A binder for this site on a DUF956 family protein from Lactococcus faced a mixed chemical problem. Exposed hydrophobic side chains on a helical segment lay beside a set of strands carrying both greasy and charged groups, so a partner had to cover nonpolar surface without stranding the charges.

Target sequence: MVESLNTVHDHVVDAVFISGFAKYGQIMVGDRAFEFFKNGNPNDHFAFRWSEIEKIEVEVHGEKVGRFFALILENHQKLRFSSNQTGPLMRVIRDRIGNEKIIKAPTFGRSLTKLFRKRRKS

Starting design, an 83-residue minibinder: DLVDYIEALRARLEEIKERALAMVDHVDDPEERRYYRRLARLIEELKRADVREARRILREIMRASRKYDPNVYEFARVLLRFL

Backbone model:
């Protein structure tokens, strides 16, 4: 068994870690950490204790949770993921870190509007 | 300045492309998979386009993304207004 920080395994889902190259694997969440285990090489994994995660930005379409979300770490590093089970996953994570740390991600269009508004400030 | 705005736009386009390519091998629905493959190609074309071609490509991105990708649909619609 690949070593996990968690002693209680709340939820395991298939996911993609998006960092230049896509890495396909599984997210495991539990009592201590958010963990990602890459398919085919479980030693190629990473874990962040809940205390290391500042917030999670989740893509939402209307009232429906989308596939994409990002971990924002306390050091401001951003880790991007996709899963077809992001909704259920966020409900489990909410029970560990609190609802206030799971927020709606800004849309690509909203970010663009902010960029052009800053340019035109007068 | 203008260089900073162009670099920010290029970074956003690259993010959309990387996201699309990641989804090609992640989604099961062949029509949705085809959309992500097409989106990645359209983003590449957009990076090399003059303004007239960029408008045409953005309209195509809007058509392609309407069903599967409201975030990208909104992005294309917003960018069209600034071109």
């Amino acid at each position: 068994m690949v070593e996990s920080l968690n002693t209680v395994h709340d939820h395991v889902v298939d996911a993609v870690f998006i960092s230049g190259f896509a890495k396909y694997g599984q997210i495991m969440v539990g009592d201590r950490a958010f963990e990602f285990f890459k398919n085919g090489n479980p030693n190629d994994h990473f874990a962040f204790r809940w205390s290391e995660i500042e917030k999670i930005e989740v893509e939402v379409h209307g009232e429906k949770v989308g596939r994409f979300f990002a971990l924002i770490l306390e050091n401001h590093q951003k880790l991007r993921f996709s899963s077809n089970q992001t909704g259920p996953l966020m409900r489990v994570i909410r029970d560990r870190i609190g609802n206030e740390k799971i927020i709606k991600a800004p849309t690509f269009g909203r970010s663009l509007t902010k960029l052009f508004r800053k340019r035109r400030k007068s | 300045d203008l260089v900073d705005y162009i670099e920010a736009l290029r970074a956003r386009l690259e993010e959309i492309k990387e996201r699309a390519l990641a989804m090609v091998d992640h989604v099961d629905d062949p029509e949705e998979r085809r959309y992500y493959r097409r989106l990645a190609r359209l983003i590449e074309e957009l990076k090399r386009a003059d303004v007239r071609e960029a408008r045409r490509i953005l309209r195509e991105i809007m058509r392609a993304s309407r069903k599967y990708d409201p975030n990208v649909y909104e992005f294309a619609r917003v960018l069209l207004r600034f071109l």

Every structure and change in binding described here was computed by a structure prediction model, and none was measured. Mutations always refer to the binder, whose helices 1 and 4 made most of the starting contacts.

## Variant 1: E18P and A22G

In helix 1, E18 grazed target I18 and G20, while A22 packed on target I18 and hydrogen-bonded through its backbone to target Y24. Replacing both was expected to reduce affinity sharply, and the model could not place the binder reliably. Proline and glycine both tend to destabilize helices, so either could have been responsible.

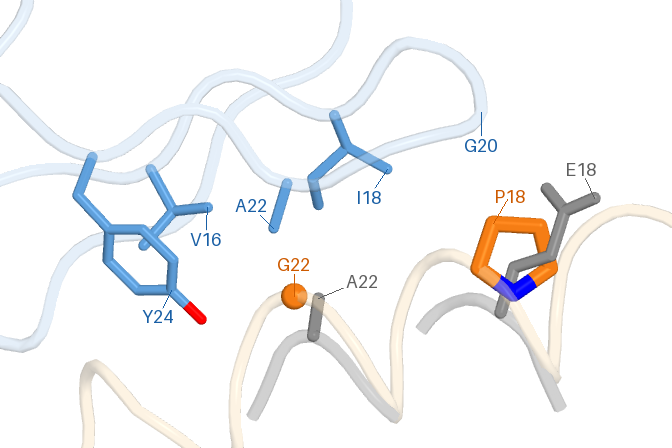
Binder A22G and E18P near target I18, G20 and Y24, with old side chains in gray, new ones in orange and target residues in blue. Each close-up shows one of several predicted models, with close polar atoms joined by dashes; a bond that most other predictions lack is treated as absent in the text.

## Variant 2: R19H, L21I and F75L

R19 formed a salt bridge with target E59 and lay against target F68 and F108. L21 brushed target Y24, and F75 in helix 4 covered target F108 and L112. The calculation strongly disfavored this variant and gave no dependable binding mode. Histidine lacks arginine's reach and steady charge, and leucine is smaller than phenylalanine, but the effects could not be separated.

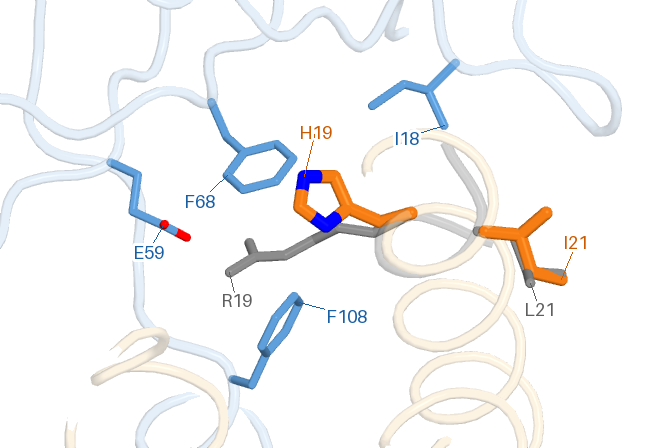
R19H and L21I, laid onto the earlier pose, with target E59, F68 and F108.

## Variant 3: N71S

N71, in helix 4, hydrogen-bonded to target E59 and the backbone of target F108, and also packed against T107. With serine there, the modelled interface deteriorated greatly. Both hydrogen bonds vanished, leaving only faint contact with target E59 and H61. Serine was probably too short to link the two parts of the site.

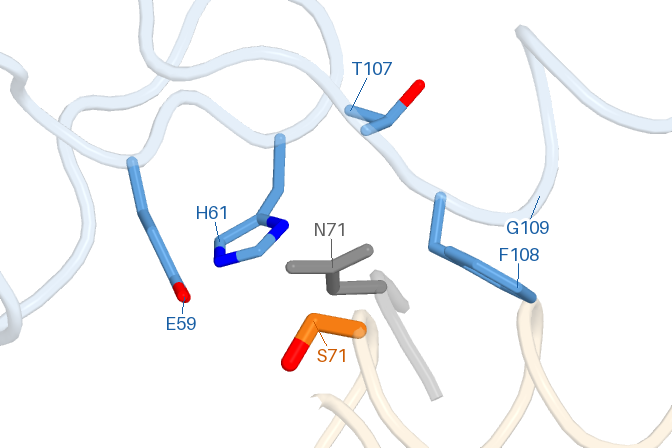
N71S with target E59, H61, T107 and F108.

## Variant 4: Y5H and V78A

Y5, in the N-terminal loop, rested on target L115 and R119 and hydrogen-bonded to the R119 backbone. V78 in helix 4 sat against target G109 and L112. The pair was predicted to be damaging. H5 kept the packing and bonded to the target L115 backbone instead, but A78 hardly reached its partners, and binder E74 lost its hydrogen bond to target T107. Looser packing along helix 4 was a plausible cause.

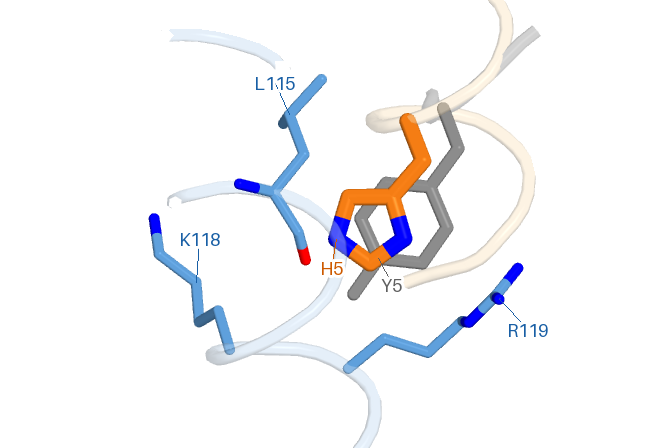
Y5H with target L115, K118 and R119.

## Variant 5: E7G and A8G

In the same loop, E7 had no lasting contact and A8 packed on target L115. The double mutation was expected to enhance affinity, and it became the working design. Both glycines only skimmed target L115, and binder Y5 lost contacts while binder I6 settled on target F116. Added flexibility may have let the loop rearrange, though the contacts did not clearly explain the gain.

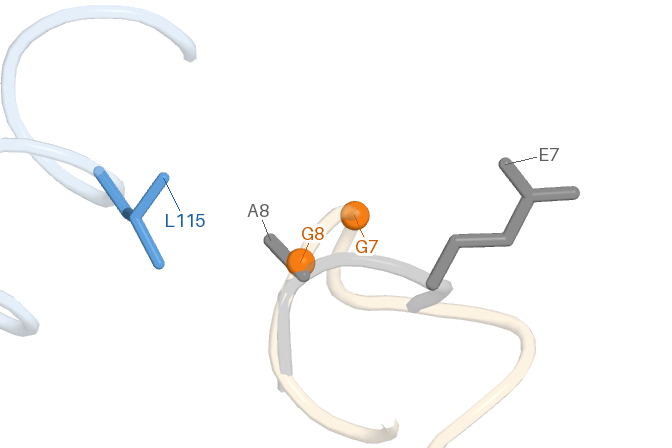
A8G and E7G beside target L115.

## Variant 6: N71S

In the new working design, N71 still linked target E59 to the F108 backbone. Serine again made the binder far less likely to bind, by the model. It formed neither hydrogen bond, and binder V78 came away from target L112. The repeat suggested that the need for asparagine persisted with either loop.

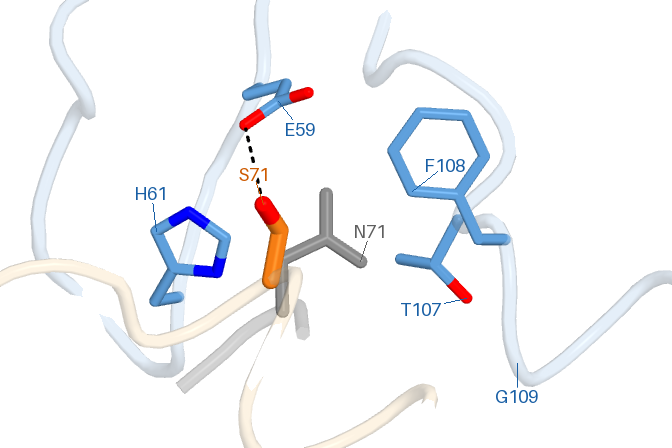
N71S with target E59, H61, F108 and G109.

## Variant 7: I6V, G7Y and L21F

I6 packed on target F116, whereas G7 and L21 made glancing contact with target L115 and Y24, respectively. These mutations were predicted to be tolerated, without benefit, and were not kept. V6 and Y7 found no steady partner, and F21 stayed marginal. The contact between binder I6 and target F116 thus appeared dispensable.

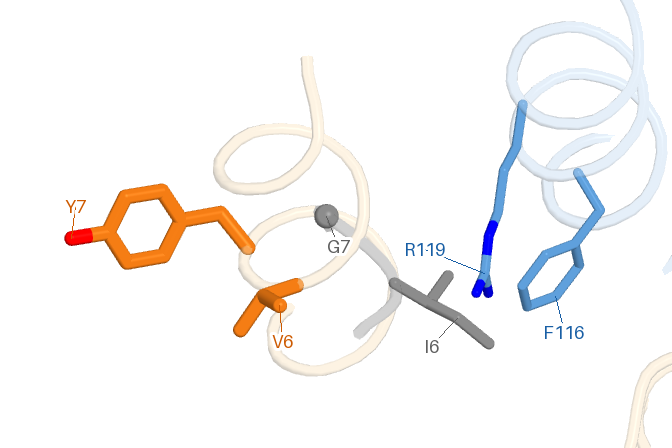
I6V and G7Y with target F116 and R119.

## Variant 8: E18R

E18 now lay against target G20. Reversing its charge was strongly disfavored by the calculation, which yielded no credible placement. So modest a contact did not explain so large a loss. Glutamate may have mattered for the binder's own helix or for the local balance of charge.

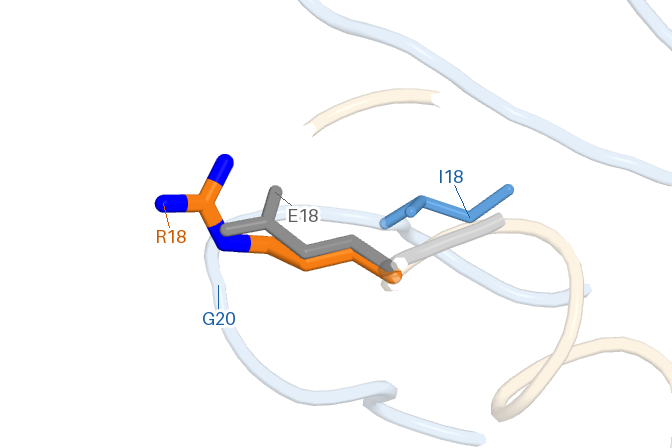
E18R, laid onto the earlier pose, near target I18 and G20.

## Variant 9: D25W, F75W and L79M

D25 touched target Y24. On helix 4, F75 packed on target F108 and L112, and L79 on target L112 and F116. The modelled interface deteriorated with this set. W25 made no stable contact, W75 retained only target F108, and M79 only target L112. The backbone hydrogen bond from binder A22 to target Y24 also disappeared. The new shapes may have fitted poorly, although none was tested alone.

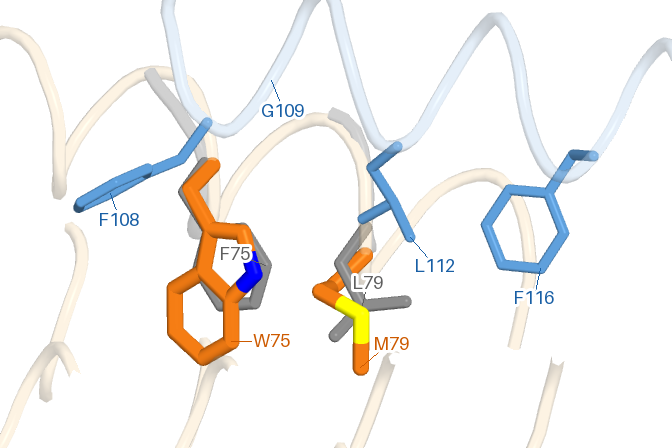
F75W and L79M with target F108, L112 and F116.

## Variant 10: N71D

Aspartate offered nearly the shape of N71, whose amide hydrogen-bonded to target E59 and the F108 backbone. The exchange was expected to reduce affinity severely. D71 kept a bond to that backbone but lost target E59 entirely. A carboxylate would repel glutamate and could not donate a hydrogen bond to it. Together with the serine results, this suggested that both the reach and the neutral amide of asparagine mattered.

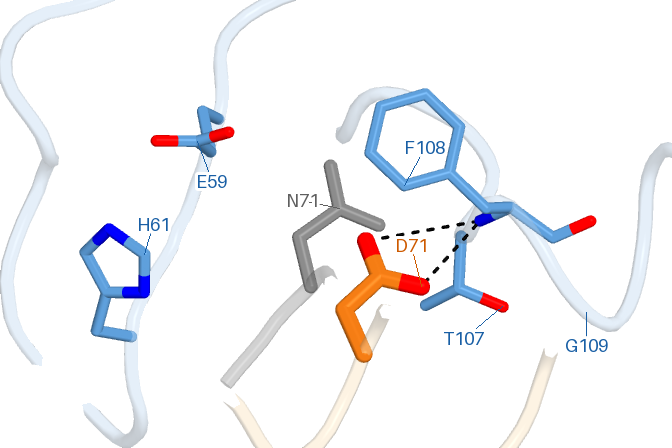
N71D with target E59, T107 and F108.

## Variant 11: H26F

H26, in helix 1, packed on target V16 and Y24. Phenylalanine was predicted to be advantageous and entered the working design. It kept those partners and extended to target D14, A15, S82, S83 and N84. The larger, less polar ring probably covered this strand surface more fully, and as a lone mutation it could take the credit.

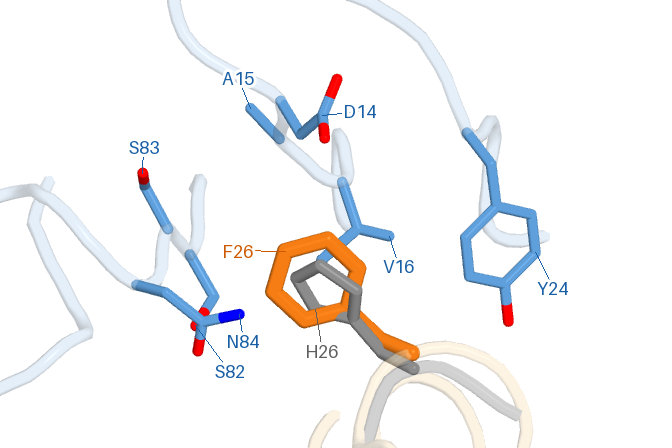
H26F with target D14, A15, V16, Y24 and S82 to N84.

## Variant 12: R12I, D25G and Y36W

R12 in helix 1 leaned on target F108 and D25 on target Y24, while Y36 in helix 2 only just reached target R67 and F68. The modelled interface improved, and all three mutations were carried forward. I12 packed on target F108, S111 and L115, W36 engaged target F68, and G25 had little contact with target Y24. Better hydrophobic coverage was a likely reason, but no single mutation was isolated.

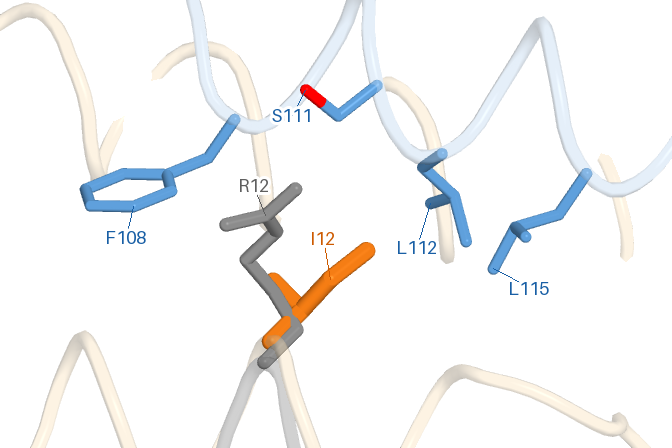
R12I with target F108, S111, L112 and L115.

## Variant 13: I6T and P70Q

I6 rested on target F116, and P70 in helix 4 on target H61. Predicted affinity was essentially unchanged, so the working design stood. T6 contacted target R119 instead, and Q70 still met target H61. Both positions seemed able to accept a polar side chain.

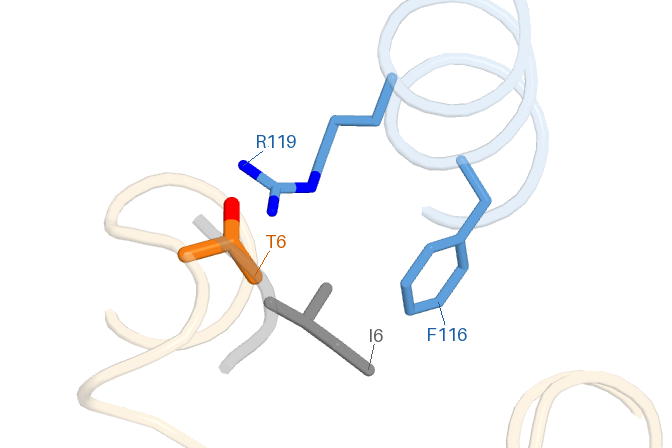
I6T with target F116 and R119.

## Variant 14: E18Y, A22K and V72I

E18 packed on target G20, A22 met target I18 and Y24, and V72 in helix 4 touched target F108. By the model, this variant was much less likely to bind. The binder shifted, and none of the new side chains held a contact. Extra bulk may have crowded the interface, though the loss of E18, already costly in variant 8, could also account for the result.

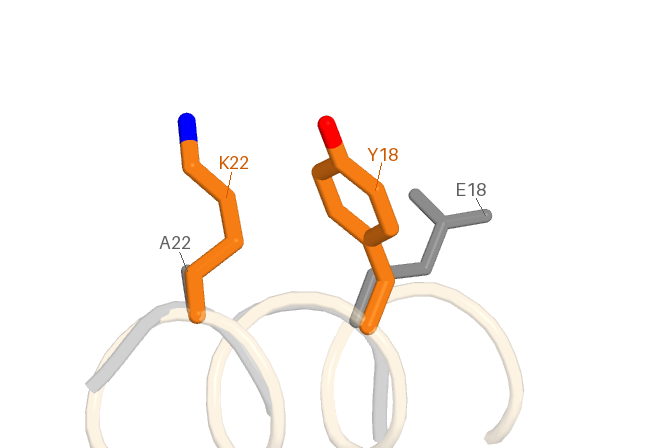
A22K and E18Y, with the old binder laid onto the new pose and no target residue close enough to draw.

## Variant 15: Y68L and F75R

Y68 in helix 3 lightly touched target R67, and F75 lay across target F108 and L112. The combination was predicted to be highly damaging, and no convincing complex emerged. Burying arginine against nonpolar groups would be costly, making F75R the likelier cause, though Y68L could have contributed.

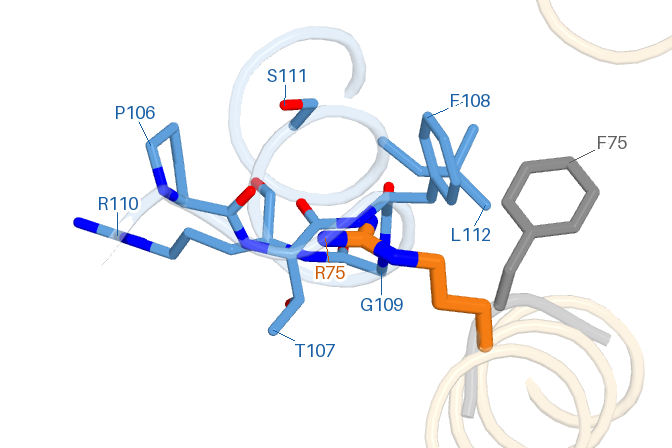
F75R, laid onto the earlier pose, with target P106 to L112.

## Variant 16: Y5E, F26Y and E74L

Y5 made a backbone hydrogen bond to target R119, F26 covered the patch around target V16 and Y24, and E74 hydrogen-bonded to target T107. The calculation was indifferent to this set, which was not adopted. E5 formed a salt bridge with target R119 and Y26 bonded to the backbones of target D14 and N84, while L74 nearly lost touch with target T107. Gains and losses may have cancelled.

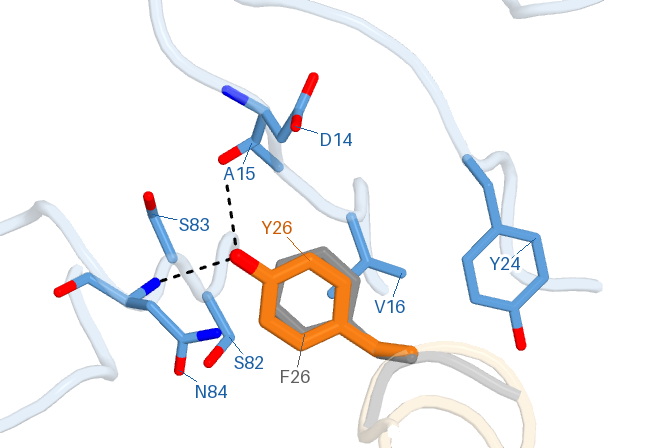
F26Y with target D14, V16, Y24 and N84.

## What the target wants

The best design was variant 12, carrying E7G, A8G, R12I, D25G, H26F and Y36W. Its interface was confidently modelled, and it was predicted to bind far better than the start.

Final design: DLVDYIGGLRAILEEIKERALAMVGFVDDPEERRYWRRLARLIEELKRADVREARRILREIMRASRKYDPNVYEFARVLLRFL

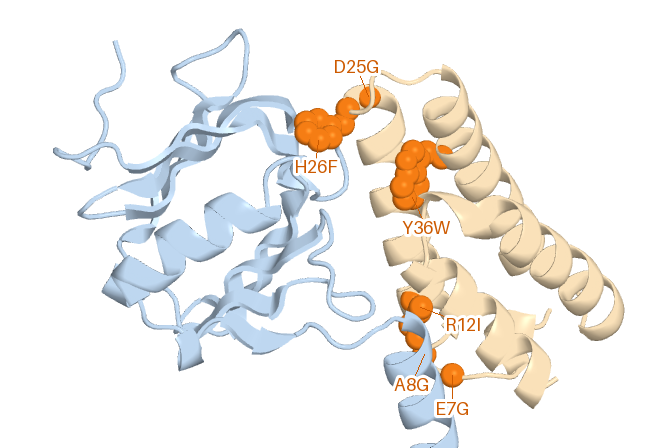
The final complex, with the target in pale blue, the binder in pale orange and side chains that differ from the start as orange spheres.

The predictions favored nonpolar cover for target F108 and L112, supplied by binder I12, I16, V72, F75, V78 and L79. They also favored a six-membered aromatic ring at binder position 26, over target V16 and Y24, while binder W36 packed on target F68. Among polar residues, the evidence was clearest for keeping binder N71, bridging target E59 and the F108 backbone, and binder E18, whose role remained unexplained. Binder R19 and E15 paired with target E59 and R80, respectively, although neither was tested alone.

The N-terminal loop was comparatively forgiving. The calculations disfavored a shorter or acidic residue at binder position 71 and charge reversal at 18. Replacing binder A22 or F75, or shrinking V78, also looked best avoided, though those mutations were only seen alongside others.